# Binding around an exposed methionine on acyl carrier protein

A methionine juts from a helix of bacterial acyl carrier protein, with acidic side chains on one side and arginines on the other. This is the target site for a 66-residue helical minibinder.

Target sequence: MTPEAIRAAVLSILGGIAPEVDLAAIRPDADLRDALDIDSMDFLRFVVRLDERLGVSVPEKDYARVRTLASCIAYLSERGASERGPPRPG

Starting binder: SIFELVRAADKYEDEVLAEAQKMKAAGASEEEIDAYFEEAKKTLRKMGVPEEHIAKVMRRLRFRVQ

Co-folded model of the target and the binder:
């Protein structure tokens, strides 16, 4: 996937977890847990959905690398993220 | 495991949202939807979801059904 496609998929996942958040306002280097007001269970859901949608299993040792939008996109690109199952709305 | 709980809760929450949206489309009152949400809270509690997270879940469900 291109970085642009990875970004779109990540934002889609985040919007499904915290639907009240203005996704366009998320700065690339902001800590997602602070920016989205998500708790530990929401973060684990994020990790689960990354695996389900993009085929990347994020081990606990790498959680620090998926804390910002920018680092998450870079990490997923390094790990060879690819759309899994029915990724398209509709 | 914690991931099994997370997956089960995620799936259940999607089902609750879909049912509540269906209820609203069929003309269910706010009181009827609230009663369904109270039932959903009990189910999440039985699954082992923490109360502070259940509160977030309910707020988000109400946001999405409006």

Every structure and change in binding described here is a computed prediction, with no laboratory measurement behind it. Each variant carries mutations in the binder and is compared with the reference, the best design so far, beginning with the starting binder.

## Val6 to Ile, Ala9 to Leu, Asp10 to Glu, His53 to Gln

Problem: Is predicted binding lower or higher after these mutations?

Solution: Much lower. On the binder's first helix, Ile6 trades target Met41 for Val48, Leu9 meets target Arg45, and Glu10 adds a salt bridge to target Arg88. Gln53 still hydrogen-bonds to target Asp39 but stops packing against it, and binder Val49 loses Met41. Bulkier side chains may spoil the fit around the methionine, though no single mutation can be blamed.

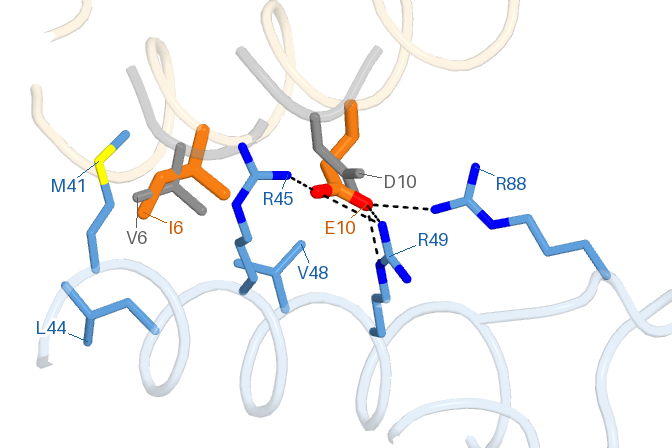
Asp10 to Glu and Val6 to Ile, with old side chains gray, new ones orange, and target residues including Met41, Arg45 and Arg49 blue. Each close-up shows one of several predicted models, with close polar atoms joined by dashes; only those that persist from model to model count as bonds in the text.

## Phe3 to Leu, Lys56 to Asn

Problem: Is binding expected to get worse or better with this variant?

Solution: Most likely neither. Leu3 keeps target Leu44 but gives up Val48. Asn56 replaces the lysine's bonds to target Asp37 with a hydrogen bond to Asp39. The smaller side chains seem adequate together, but the reference stays unchanged.

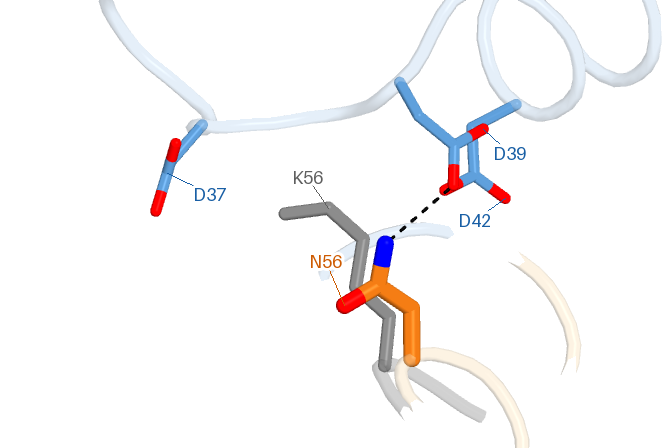
Lys56 to Asn beside target Asp37, Asp39 and Asp42.

## Arg7 to Val, Val49 to Ile, His53 to Lys, Arg60 to Leu

Problem: Is this variant predicted to bind better than, worse than or the same as the reference?

Solution: Far worse, with no reliable placement on the target. In the reference, binder Arg60 hydrogen-bonds to the target's Ile17 backbone, lies against Pro19 and pairs with Glu20 and Asp42. Leucine can make none of those polar bonds, a plausible cause among four simultaneous changes.

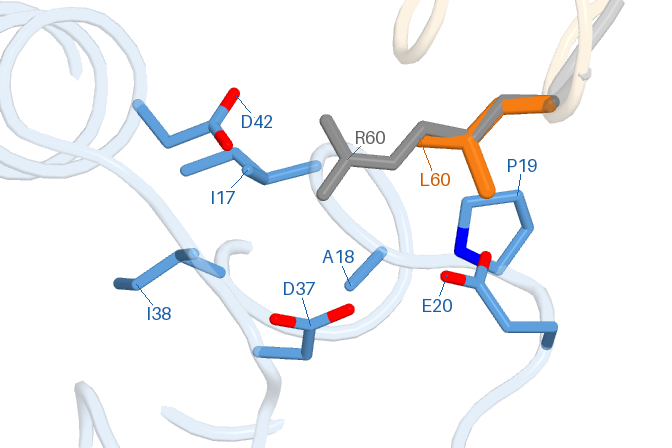
Arg60 to Leu, overlaid on the reference pose, near target Ile17, Pro19, Glu20 and Asp42.

## Asp14 to Asn, Arg60 to Phe, Phe63 to Trp

Problem: Does this variant represent an improvement in predicted binding?

Solution: No, a large regression, and its position on the target is uncertain. The mutations remove the charges that paired binder Asp14 with target Arg49 and binder Arg60 with the target's acids. Tryptophan also enlarges the ring that rested on target Pro19 and Glu20. Lost charge pairing and crowding could both contribute.

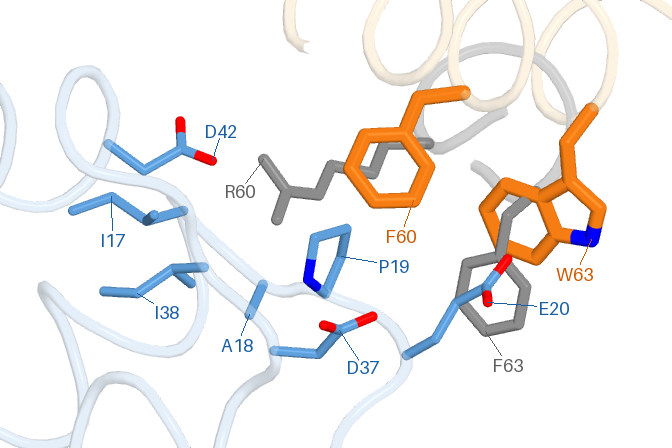
Arg60 to Phe and Phe63 to Trp near target Pro19, Glu20 and Asp42.

## Lys56 to Arg, Arg60 to Lys, Phe63 to Ser, Arg64 to Ser

Problem: Is modelled binding lower or higher after these mutations?

Solution: Much lower, and no convincing complex forms. Positions 56 and 60 stay positive, so charge there appears insufficient by itself. Binder Phe63 and Arg64 covered target Pro19, with Arg64 also bonding to the target's Gly16 backbone. Serines are probably too short for either job.

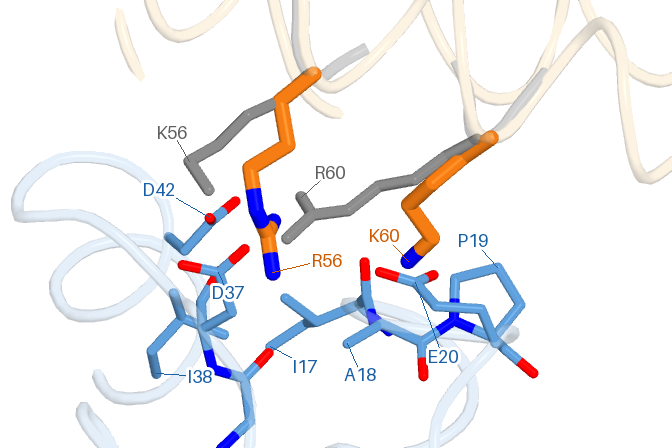
Lys56 to Arg and Arg60 to Lys, overlaid on the reference pose, near target Glu20, Asp37 and Asp42.

## Phe3 to Leu, Asp14 to Glu, Lys56 to Asn, Met58 to Ile

Problem: Does predicted binding get worse or better with this variant?

Solution: Better, most likely, and all four mutations enter the reference. Leu3 and Asn56 made no clear difference as a pair, which points to Glu14, Ile58 or their combination with that pair. Glu14 keeps the salt bridge to target Arg49, perhaps more comfortably with its longer reach. Ile58 has no stable target contact, so any contribution is probably indirect.

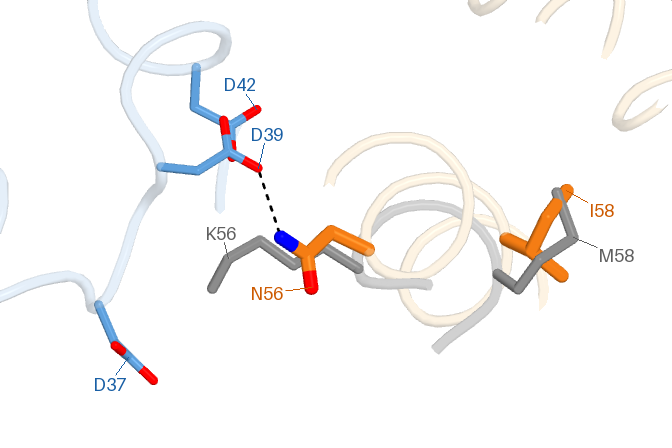
Lys56 to Asn and Met58 to Ile, with target Asp37, Asp39 and Asp42.

## Leu3 to Ser, His53 to Phe, Phe63 to Val

Problem: Is modelled binding better, worse or the same compared with the reference?

Solution: Far worse, and the binder cannot be placed with confidence. Its His53 sat among target Asp39, Met41 and Asp42, hydrogen-bonding to Asp39, which a phenylalanine ring cannot do. Ser3 and Val63 also offer less nonpolar surface to target Leu44 and Pro19, so several parts of the interface may suffer together.

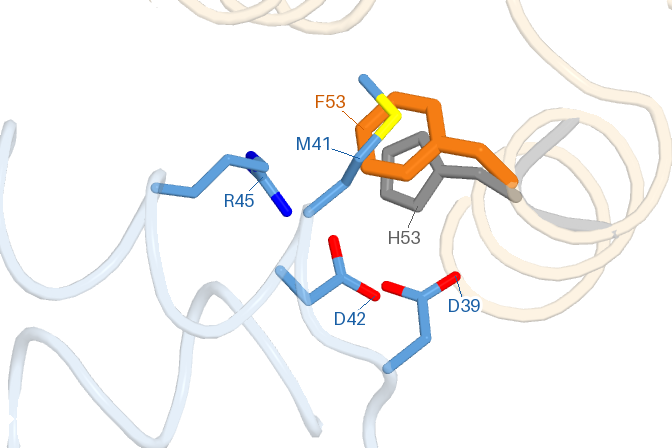
His53 to Phe among target Asp39, Met41, Asp42 and Arg45.

## Glu13 to Gln, Arg59 to Leu, Arg60 to Lys

Problem: Do these mutations improve predicted binding?

Solution: No, they set it back. Neutral Gln13 loses the salt bridge to target Arg45, and Leu59 loses the one to target Glu20. Lys60 only grazes the pocket that arginine held, perhaps because one amino group cannot match arginine's broad hydrogen-bonding tip. Any of these losses could matter.

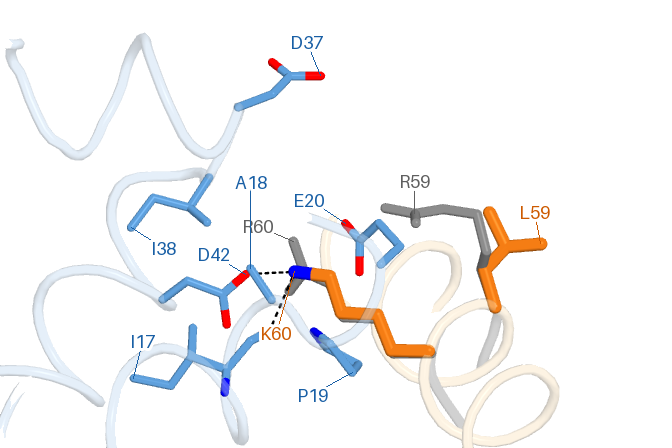
Arg60 to Lys and Arg59 to Leu near target Ile17, Pro19, Glu20 and Asp42.

## Asp10 to Ala, Arg62 to His

Problem: Is computed binding lower or higher after this pair?

Solution: Higher, and both mutations are carried forward. Binder Asp10 paired with target Arg45 and Arg49 but also lay near the target's negative Glu52. Ala10 simply nestles against Arg45, while binder Leu5 and Pro50 gain contact with target Met41. Less repulsion and closer packing may outweigh the lost salt bridges. His62 makes no lasting target contact, though an indirect effect remains possible.

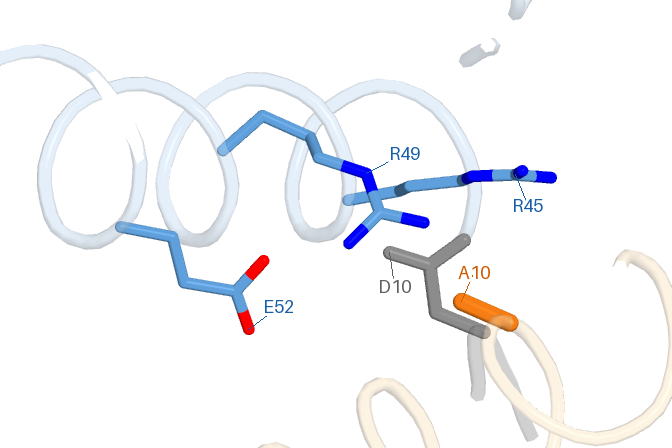
Asp10 to Ala facing target Arg45, Arg49 and Glu52.

## Glu13 to Asp, Asn56 to Arg

Problem: Should we expect binding to get worse or better with this variant?

Solution: Worse, most likely. Asp13 keeps its charge but, being one carbon shorter, scarcely reaches target Arg45. Arg56 gains salt bridges to target Asp37 and Asp39, while binder Leu5 loses target Met41. Either the new bridges fail to compensate, or the long arginine carries a cost of its own.

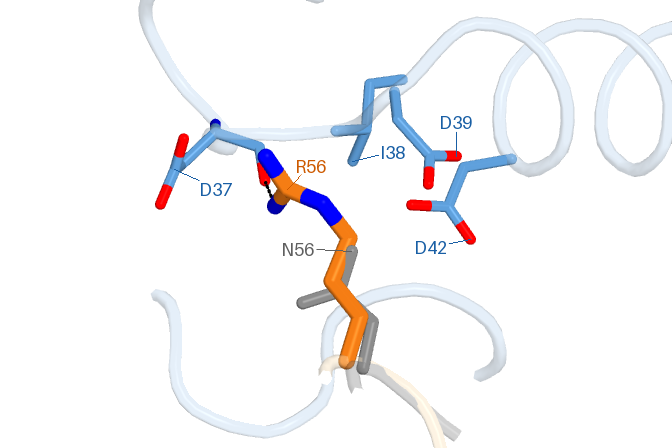
Asn56 to Arg beside target Asp37, Asp39 and Asp42.

## Val6 to Met, Glu13 to Trp, Arg60 to Met

Problem: Is this variant's predicted binding better than, worse than or equal to the reference's?

Solution: Far worse, leaving no trustworthy bound structure. Trp13 and Met60 lack the charges that paired with target Arg45 and Asp42. Met6 may also be too long for the space valine filled among target Met41, Leu44 and Arg45.

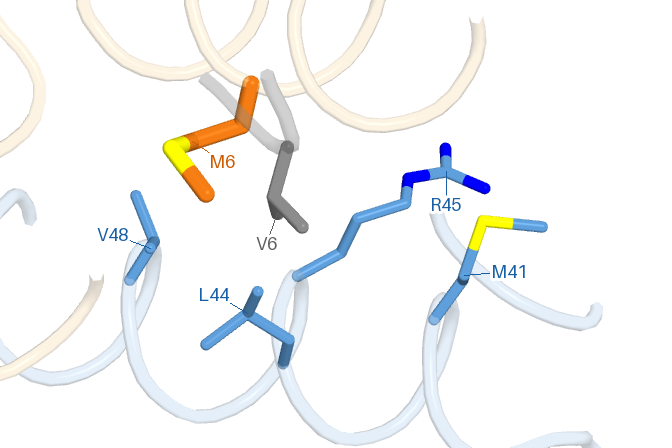
Val6 to Met near target Met41, Leu44, Arg45 and Val48.

## Ile2 to Lys, Glu13 to Thr, Arg59 to Gly

Problem: Does this variant represent an improvement in modelled binding?

Solution: No, a large regression. Lys2 gains contact with target Leu44, but Thr13 and Gly59 let go of target Arg45 and Glu20, and binder Glu14 loses target Arg49. Threonine and especially glycine favor helices less than the residues they replace, which may compound the lost salt bridges.

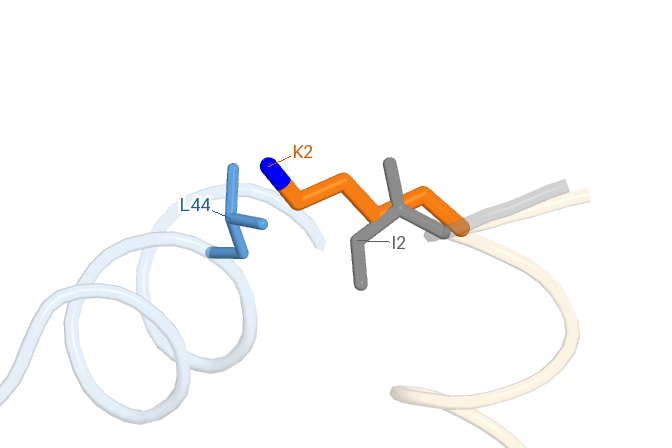
Ile2 to Lys beside target Leu44.

## Val49 to Ser, Glu52 to Arg

Problem: Is predicted binding lower or higher after these two mutations?

Solution: Lower. Binder Arg52 removes a negative charge near target Asp39 but hardly engages it. In the binder's loop, small, polar Ser49 only brushes target Met41, and binder Val6 loses that methionine too. The poorer hydrophobic cover plausibly outweighs any electrostatic relief.

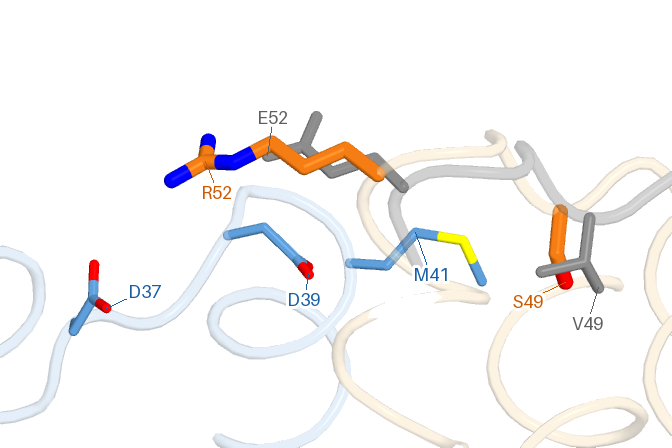
Glu52 to Arg and Val49 to Ser near target Asp37, Asp39 and Met41.

## Leu3 to Glu, Phe63 to His

Problem: Does computed binding get worse or better with this variant?

Solution: Much worse, most likely. Charged Glu3 leaves the target's nonpolar Leu44, and binder Glu14 loses its bridge to target Arg49. His63 still lies against target Pro19 and Glu20. The contacts make position 3 the likelier cause, although a more polar ring at 63 may also cost something.

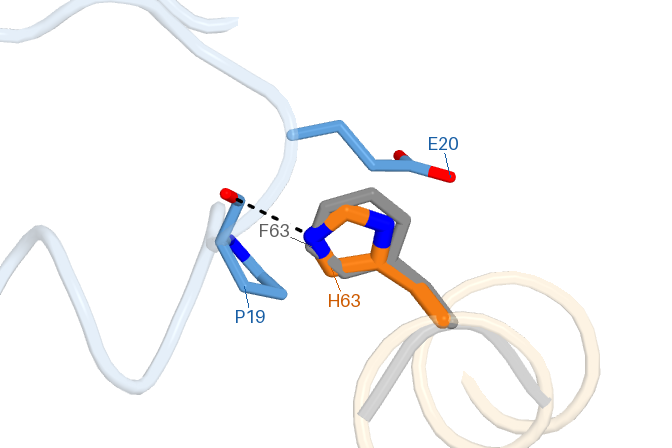
Phe63 to His against target Pro19 and Glu20.

## Glu4 to Asp, Lys11 to Ala, Leu17 to Asn

Problem: Compared with the reference, is predicted binding better, worse or the same?

Solution: Better, and this variant becomes the reference. None of these first-helix positions touches the target consistently, before or after mutation, so the contacts do not explain the gain.

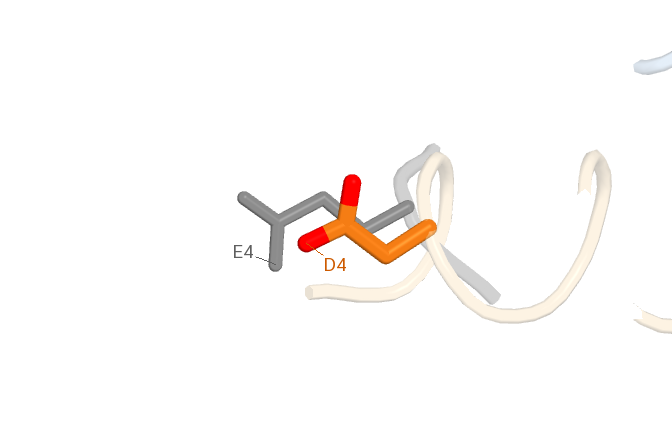
Glu4 to Asp, with no target residue near enough to draw.

## Leu3 to Phe, Asn56 to Arg, Arg60 to Lys

Problem: Is this variant expected to improve binding?

Solution: No, it is a regression. Phe3 regains target Val48, Arg56 pairs with target Asp39 and Asp42, and Lys60 this time keeps the arginine's partners. Binder Arg59 loses its bridge to target Glu20, but otherwise the contacts explain little. Arg56 and Lys60 each appeared in earlier setbacks, so either could be responsible.

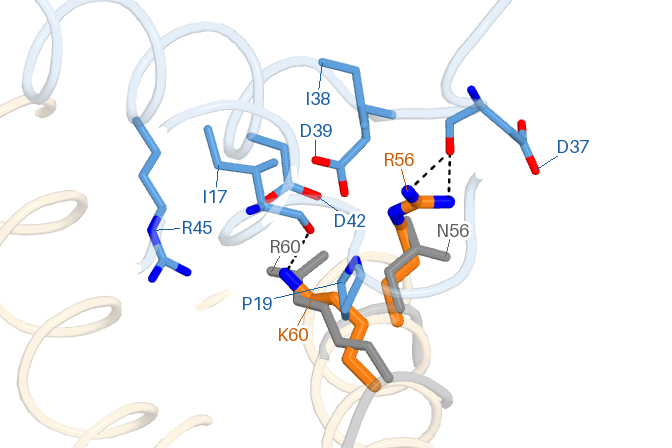
Arg60 to Lys and Asn56 to Arg near target Ile17, Pro19, Asp39 and Asp42.

## Ala10 to Gln, His53 to Tyr, Arg60 to Glu

Problem: Is modelled binding lower or higher with these mutations?

Solution: Much lower, with no dependable binding arrangement. Glu60 would put a negative charge beside target Glu20 and Asp42, where repulsion is likely. Gln10 and Tyr53 also add bulk where alanine and histidine fitted against target Arg45 and Met41.

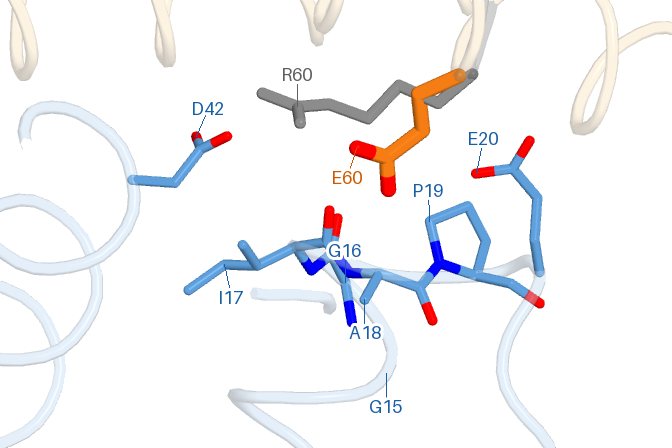
Arg60 to Glu, overlaid on the reference pose, near target Ile17, Pro19, Glu20 and Asp42.

## Leu5 to Phe, Ala9 to Val, Ala10 to Glu, Asn56 to Arg

Problem: Is binding predicted to get worse or better with this variant?

Solution: Worse, most likely. Glu10 pairs with target Arg49, and Arg56 with target Asp37 and Asp39. Phe5 and Val9 both touch target Met41, but binder Val6, Val49 and Pro50 all lose it. The larger side chains may unseat the methionine, at a cost the added salt bridges do not repay.

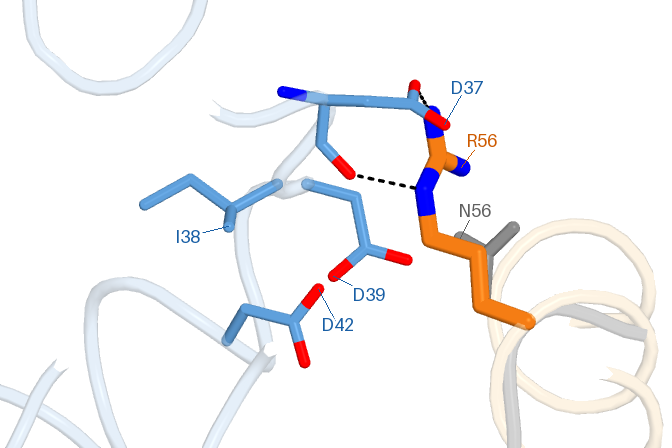
Asn56 to Arg near target Asp37, Ile38, Asp39 and Asp42.

## What the target wants from a binder

The best design carries Phe3 to Leu, Glu4 to Asp, Asp10 to Ala, Lys11 to Ala, Asp14 to Glu, Leu17 to Asn, Lys56 to Asn, Met58 to Ile and Arg62 to His. It is predicted to bind far better than the starting binder, through a confidently modelled interface.

Its sequence: SILDLVRAAAAYEEEVNAEAQKMKAAGASEEEIDAYFEEAKKTLRKMGVPEEHIANVIRRLHFRVQ

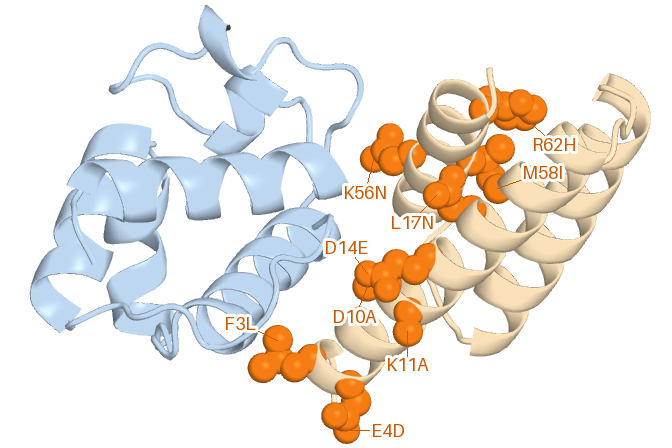
The whole final complex, with the target pale blue, the binder pale orange and side chains that differ from the start as orange spheres.

Because the mutations came in groups, preferences at single positions are inferences. At the center, the predictions favor moderately sized nonpolar side chains: binder Leu5, Val6, Val49 and Pro50 around target Met41, Leu3 against target Leu44, and a small Ala10 against target Arg45.

On the target's basic side, they favor acids with enough reach. Binder Glu13 pairs with target Arg45, and Glu14 with target Arg45, Arg49 and Arg88. Every variant that replaces Glu13 fares worse.

On the acidic side, they favor compact hydrogen-bonding residues, binder His53 and Asn56, at target Asp39. Binder Arg60 links the target's Ile17 backbone to Asp42, and every variant replacing it fares worse, even with lysine. Binder Arg59 pairs with target Glu20, while Phe63 and Arg64 cover target Pro19.

The predictions disfavor polar replacements at binder positions 3 and 49, extra bulk around the methionine, and above all the loss of positive charge at 60. Variants that add salt bridges through Glu10 or Arg56 also consistently fall behind, so a new charge pair is no reason to sacrifice existing packing.